Mutating a minibinder against a Nocardioides SseB domain protein

A tryptophan on a short helix, beside an open strand edge, marked the binding site on this SseB protein N-terminal domain-containing protein from Nocardioides. The structures and binding changes described here all came from prediction, and none was measured.

Target sequence: MLEPDPTHSRVIPDPGFPGDDGSAAPELAAALAAWQDDSTAYAEALGALQRSRVVVPVVAVLGEVEHDDAGLAREKDSDMATVLVQGADGRLALLAFTGTAALATWSREARPVPVTAQVAARSALQDGAAALVVDLAGPVRFVVEGDDLRGLAEGWTLARVPGGVAWIRPERESSASILR

Starting binder, 93 residues: QLRRPSDFPVEGFFVRFRVSSHRDRDELEEIVERFLEDLGFPDVGVRVTRRFPDDGDEEFEFTLELRGDLPSQEELENFFSAARRFLRELRER

Co-folded model of the target and the binder:
């Protein structure tokens, strides 16, 4: 069963990411490489992802899509297709990529849409995905699920703890903020 | 207990289209059928959900869910080509 959501956007329009040349964020690439070599560095990789822009593959009609200087697509209120993968246990995951090179390794035809990791995680949950899979075709495949996916989506503060991560819901709103 | 990342062994491909169209029902069915013929995915599951705007029946909103095995590189290229044609056909009215 598919849930309709007329106020829902899988990708929030953005005027672009200033200075973004489509490459993977150096901090994220380094953190993922370090995690690949040492599985105890998971918290560092997750934190780097939280601070990073990823690209999400979409289908869009040419001529209605703006491209920035790096060839990254921007979509405004367009119909788009969300690409997911299904795991062996039947759960779905949203695909994301650290940059245009990683996306092109998976598909030359998909259009990269830059979003924050928070927006990607929120889109994953909104589409019924249980996970976000980063760089499915390499160089370092990184999967976020469960409480970590929700933490990214909600923008909670990540804390390192022995053996993993914890999420701290920031005390960030007064009553005045809610009135908006 | 904090969650650690899983391997998430990928076995399948799932695509969800959420689109609006002003076409009548018969035109929509023809476009969807051509799209499904173009895909070449084995074991495709399709679900269409219709939606009517408050100002009459001038517009349909539907979602297609396509499920299949993880595509080869060629199948993936064919998918994106067919999907762009599908979206273009929906828009051309």
């Amino acid at each position: 069963m598919l849930e309709p959501d007329p106020t829902h956007s899988r990708v929030i329009p953005d005027p672009g990411f200033p200075g973004d040349d489509g490459s993977a964020a150096p901090e994220l690439a380094a953190a993922l490489a370090a995690w690949q070599d040492d599985s105890t560095a998971y918290a560092e990789a997750l934190g780097a992802l939280q601070r990073s822009r990823v690209v999400v593959p979409v289908v869009a009609v040419l001529g209605e899509v703006e491209h920035d200087d790096a060839g990254l697509a921007r979509e405004k209120d367009s119909d788009m297709a969300t690409v997911l993968v299904q795991g062996a246990d039947g759960r779905l995951a949203l695909l994301a990529f650290t940059g245009t090179a990683a996306l092109a390794t998976w598909s030359r035809e998909a259009r990269p849409v830059p979003v924050t990791a928070q927006v990607a995680a929120r889109s994953a949950l909104q589409d019924g995905a249980a996970a976000l899979v980063v760089d499915l075709a390499g160089p370092v495949r990184f999967v976020v699920e469960g409480d970590d996916l929700r933490g990214l989506a909600e923008g909670w503060t990540l804390a390192r703890v022995p053996g993993g991560v914890a999420w701290i819901r920031p005390e960030r709103e007064s009553s005045a903020s809610i009135l908006r | 207990q904090l969650r650690r990342p899983s391997d998430f062994p990928v076995e399948g491909f799932f695509v969800r289209f959420r689109v609006s169209s002003h076409r009548d029902r018969d035109e929509l069915e023809e476009i969807v059928e051509r799209f499904l013929e173009d895909l070449g995915f084995p074991d495709v599951g399709v679900r269409v959900t219709r939606r009517f705007p408050d100002d009459g029946d001038e517009e349909f909103e539907f979602t297609l869910e396509l499920r299949g095995d993880l595509p080869s590189q060629e199948e993936l290229e064919n998918f994106f080509s067919a999907a762009r044609r599908f979206l273009r056909e929906l828009r051309e009215r």

The binder's first strand paired with target T82, L84 and Q86, its opening loop set F8 among hydrophobic side chains, and its second helix covered target V59, W106 and E109. Residues below belong to the binder unless marked as the target's. Each variant was built on the running best, initially the starting design, and compared with it.

R3->M changed a loop arginine with no steady target contact. It was expected to make little difference. The methionine found no lasting partner either, so there was apparently little to gain or lose.

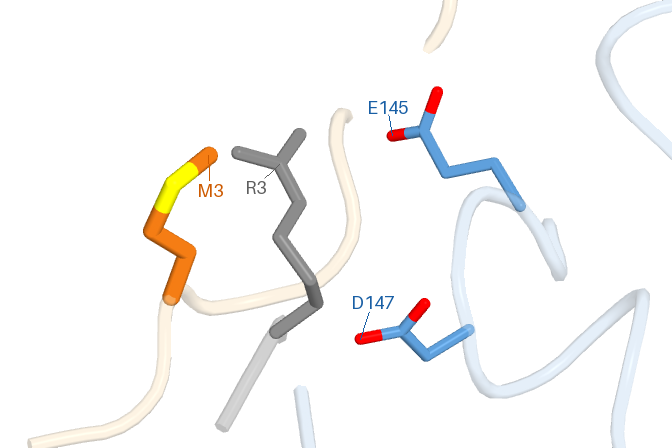
R3->M near target E145 and D147, with the old side chain gray, the new one orange and target residues blue. The close-ups each come from a single predicted structure, whose polar contacts are dashed; the text follows the consensus of the predictions, so the two can differ.

In P5->Q + F8->H, the loop proline had grazed target E145, while F8 had nestled among target G87, R91, L92, A93, A131, V133 and V143. The pair was expected to hurt greatly, and the binder could not be placed with confidence. A polar histidine may suit that greasy pocket poorly, though the two mutations were not separated.

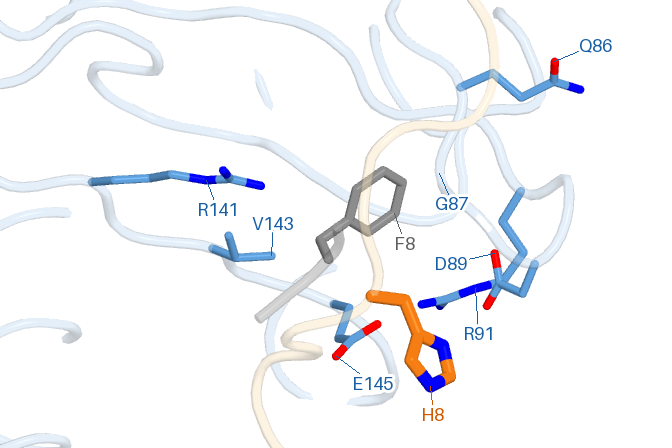
F8->H laid onto the earlier pose, near target G87, R91, R141 and V143.

R16->Y replaced a strand residue that paired with target T82 and hydrogen-bonded to the backbone of target D127. Predicted binding stayed about level. Tyrosine kept the strand pairing and lost the bond to D127, which therefore seemed dispensable.

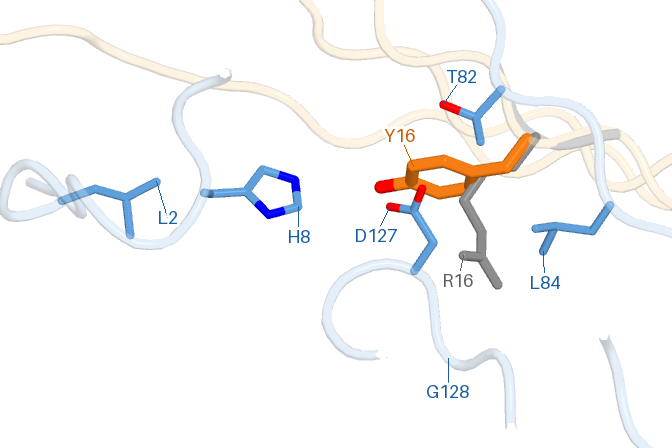
R16->Y with target T82, L84 and D127.

F17->K + E77->D altered a strand residue resting on target A81 and a helix residue resting on target E109. This was expected to help greatly, and it became the running best. K17 still touched A81 and added a hydrogen bond to the backbone of target M80. D77 bonded to target S107 and the backbone of R108 and E109, and formed a salt bridge with R108. The shorter acid probably held its carboxylate at a good distance to cap the target's helix, but either mutation could have contributed.

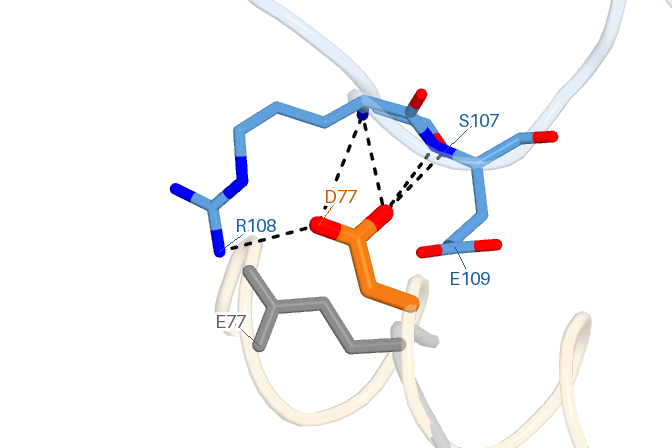
E77->D with target S107, R108 and E109.

F8->Y + F13->W + F14->L changed the pocket phenylalanine and two strand residues: F13 had lain on target V85, W106 and L136, and F14 on target L84, Q86 and L92. The combination was expected to hurt badly. Y8 hydrogen-bonded to the backbone of target R91 but no longer packed against L92 or A131. W13 kept the same partners, while L14 kept its strand pairing but packed only on L92. Thinner hydrophobic coverage at positions 8 and 14 was a plausible cause.

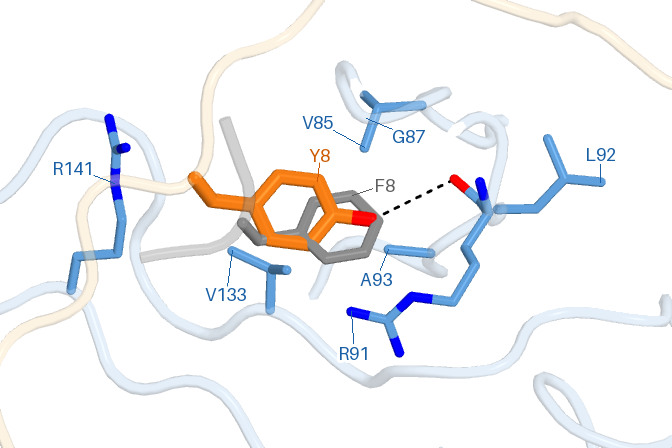
F8->Y with target G87, R91, L92, A93 and V133.

R88->S shortened a helix arginine that lay against target V61 and formed a salt bridge with target E64. It was expected to hurt. Serine only brushed V61, so the lost reach and charge probably mattered in this design.

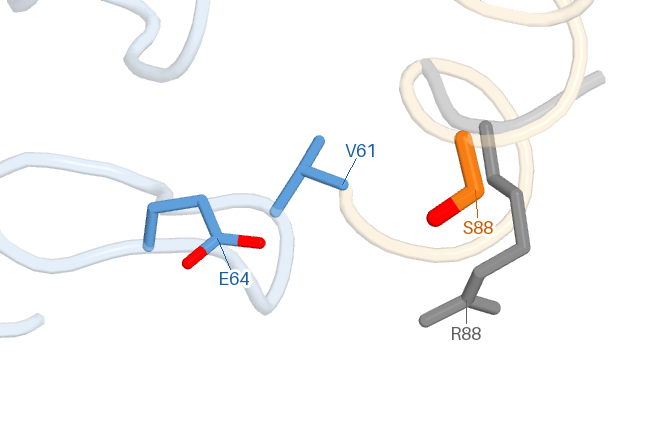
R88->S with target V61 and E64.

R3->D + V15->R + R88->S combined the same truncation with changes to R3, by then touching target Y42, and strand residue V15, which rested on target V59. A large loss of binding was predicted, with no reliable placement of the binder. That exceeded the cost of R88->S alone, perhaps because a long, charged side chain fitted badly at the hydrophobic position 15.

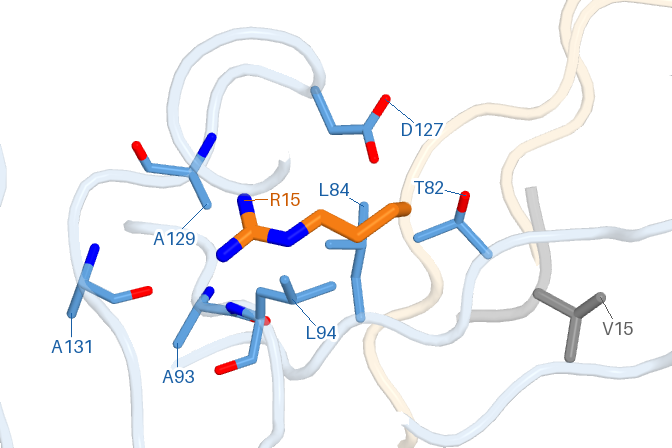
V15->R laid onto the earlier pose, near target T82, L84, L94 and D127.

F13->D + R91->W replaced the ring lying on target V85, W106 and L136, along with a helix arginine salt-bridged to target D79. The mutations were expected to hurt severely, and the binding position became uncertain. Burying an acid beside W106 would likely be costly, and tryptophan could not replace the salt bridge.

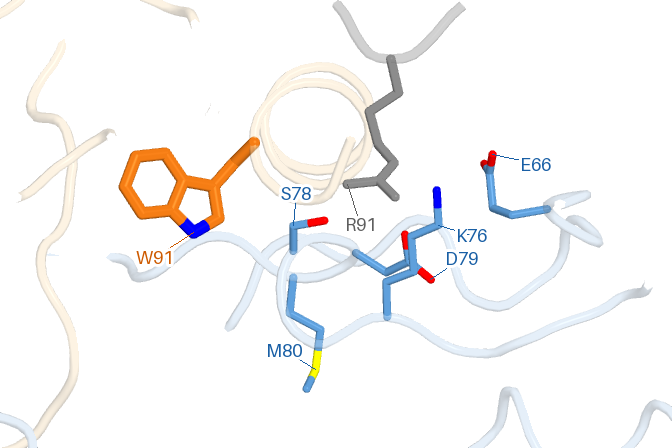
R91->W laid onto the earlier pose, near target K76, S78, D79 and M80.

In L2->N + P9->Y + S81->N, the leucine had touched target T40 and G163, the proline had packed and backbone-bonded with target A88, and the helix serine had hydrogen-bonded to target E109. These were expected to hurt considerably. N2 lost steady contact, Y9 kept the A88 contacts, and N81 touched E109 without the bond. Those small losses did not clearly explain so large a drop; losing proline's rigidity may have added to it.

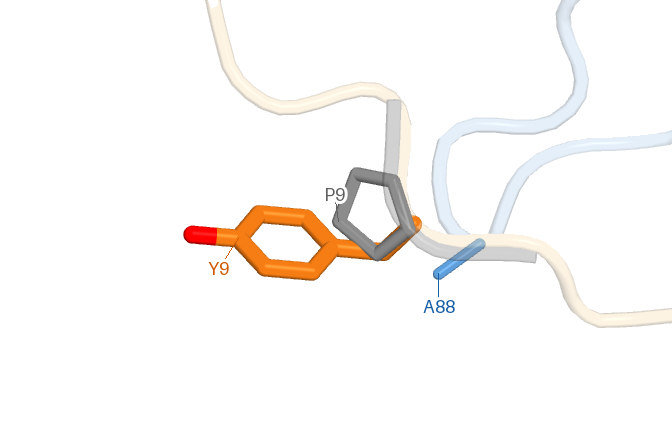
P9->Y with target A88.

L76->Y + R93->M changed a helix leucine packed against target W106 and a terminal arginine with no stable contact. This variant was expected to hurt greatly and gave no trustworthy arrangement of the complex. Crowding of W106 by the larger tyrosine seemed the likelier cause.

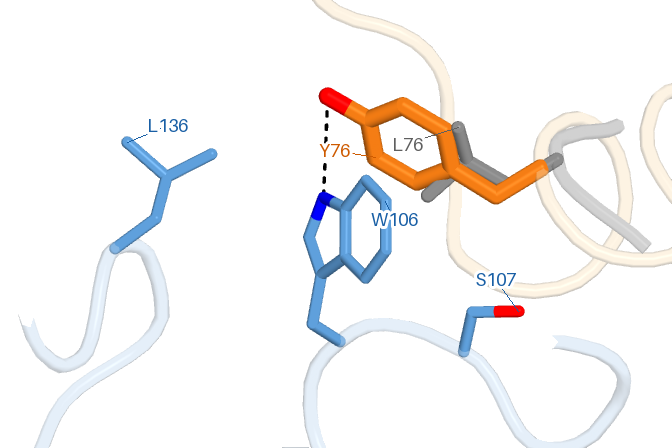
L76->Y with target W106, S107 and L136.

G12->A added a methyl group to a strand residue whose backbone paired with target Q86. It was expected to help and was carried forward. The pairing remained, while elsewhere D77 gained packing on target S107 and L87 left target V59. With no new contact of its own, alanine may have worked by making the strand less flexible.

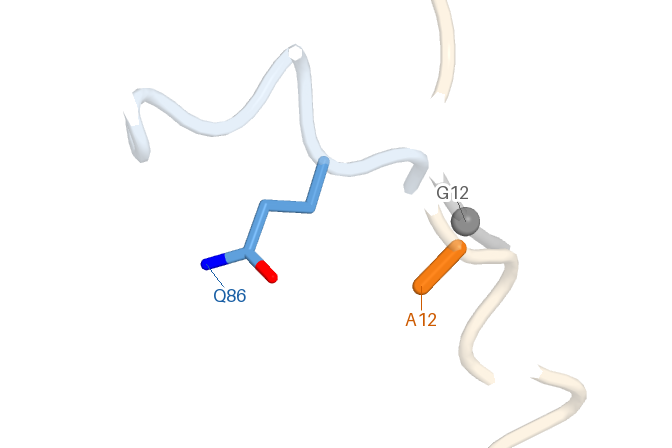
G12->A with target Q86.

F8->I + A12->Q changed the pocket ring and that new alanine opposite target Q86. Together they were expected to hurt markedly. Q12 preserved the pairing. I8 made a backbone bond to target R141 but packed only on target G87, giving up R91, A93, A131, V133 and V143. The shorter, branched side chain probably left the pocket underfilled.

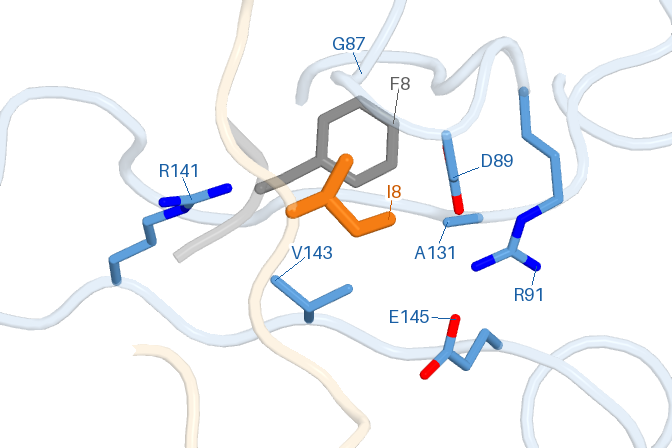
F8->I with target G87, R91, A131 and V143.

Q1->N + A12->G shortened the first residue, which had no steady contact, and restored glycine opposite target Q86. The pair was expected to hurt. N1 stayed free and G12 kept the backbone pairing, consistent with alanine's benefit coming from strand stiffness.

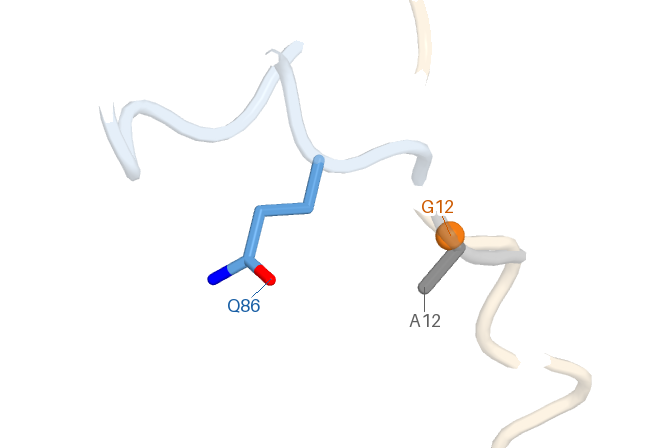
A12->G with target Q86.

F8->Y + L87->R put a hydroxyl on the pocket ring and a charge on a helix position that had packed against target V61. Predicted binding fell sharply, and no dependable complex emerged. Both mutations brought polar groups to hydrophobic contacts, so either might have been responsible.

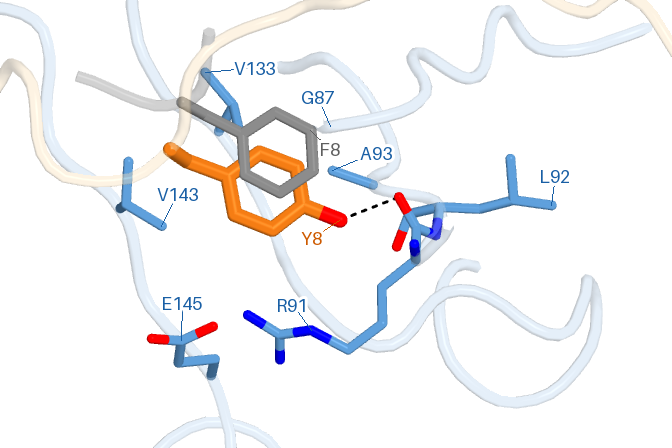
F8->Y with target G87, R91, A93, V133 and V143.

Q1->N was then tried alone at the unengaged terminus. It was expected to neither help nor hurt appreciably. The asparagine again made no steady contact, which pointed to A12->G as the cause of the earlier pair's decline.

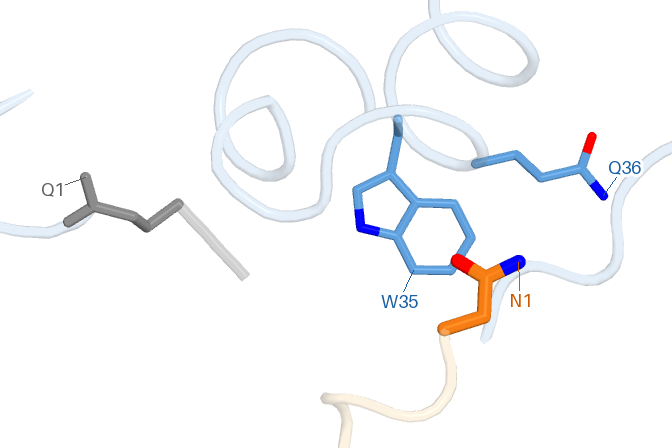
Q1->N near target W35 and Q36, with the old binder laid onto the new pose.

In L2->S + D77->P, the leucine had barely reached target S39, whereas the aspartate had bonded along target S107, R108 and E109. The variant was expected to hurt greatly. S2 had no stable partner, P77 merely touched E109, and nearby Q73 lost its bonds to the backbone of target A104 and T105. Proline lacks a carboxylate and can distort a helix, which probably undid this polar network.

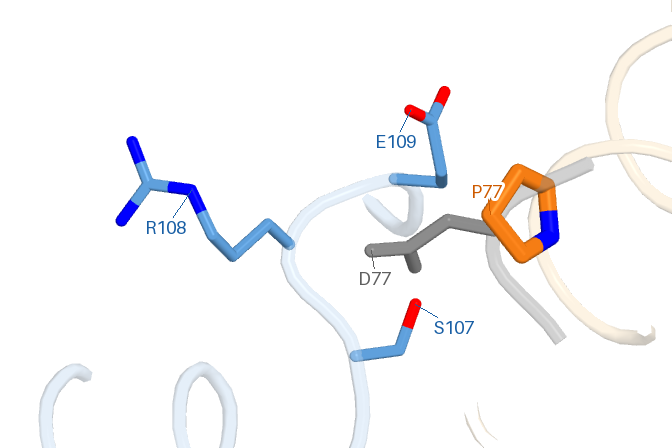
D77->P with target S107, R108 and E109.

D77->E + R84->F lengthened the same aspartate and replaced a helix arginine that lay across target V59, A60 and V61 and salt-bridged to target E109. This was expected to hurt heavily. E77 only packed on E109, as in the starting design. F84 touched target A60, V61 and G63 but offered no charge, and S81 also lost its bond to E109. The weakened polar contacts around E109 were the likely reason.

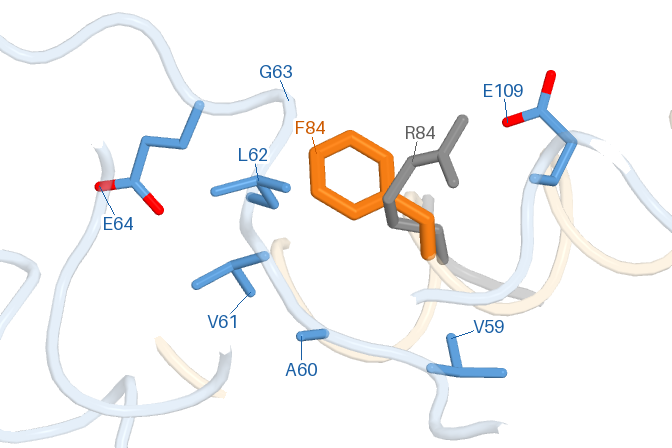
R84->F with target V59, A60, V61, G63 and E109.

Q1->N + F13->V + R88->S changed the free terminus, the ring on target V85, W106 and L136, and the arginine resting on target V61. The combination was expected to help and became the running best. N1 formed a backbone bond with target G163, V13 packed only on W106, and S88 grazed target V61 and L62. Since Q1->N alone had been neutral and R88->S had hurt in an earlier design, valine's preference for strands was a plausible explanation. It was never tested alone, however, and the contacts did not settle the matter.

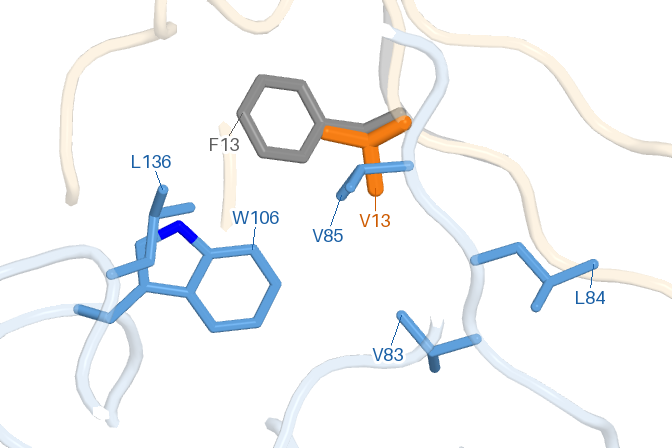
F13->V with target V83, V85, W106 and L136.

That variant was the best overall, carrying Q1->N + G12->A + F13->V + F17->K + E77->D + R88->S. It was predicted to bind far better than the starting design, with a confidently modelled interface.

Final sequence: NLRRPSDFPVEAVFVRKRVSSHRDRDELEEIVERFLEDLGFPDVGVRVTRRFPDDGDEEFEFTLELRGDLPSQEELDNFFSAARRFLSELRER

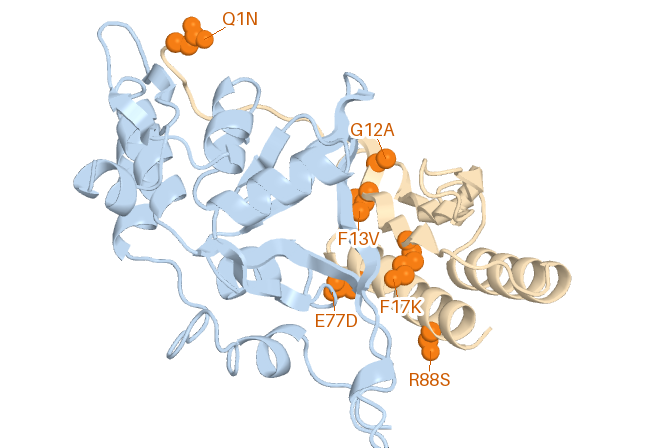
The whole final complex, with the target pale blue, the binder pale orange and side chains that differ from the start as orange spheres.

The predictions favored a binder strand paired along target T82, L84 and Q86, with alanine over glycine at position 12, hydrophobic residues at 13 and 15, phenylalanine at 14, and lysine at 17 near target D79 and M80. They favored phenylalanine at 8, against target G87, R91, A93 and V133; every variant replacing it fared much worse, though each carried other mutations. On the helix, the preferred design had L76 and F80 against target W106, a short acid at 77 for the target's S107 to E109 stretch, S81 and R84 for target E109, and L87 on target V61. The changes to avoid, mostly inferred from combined mutations, were charges at hydrophobic positions 13, 15 and 87, extra bulk at 76, and glutamate or proline at 77.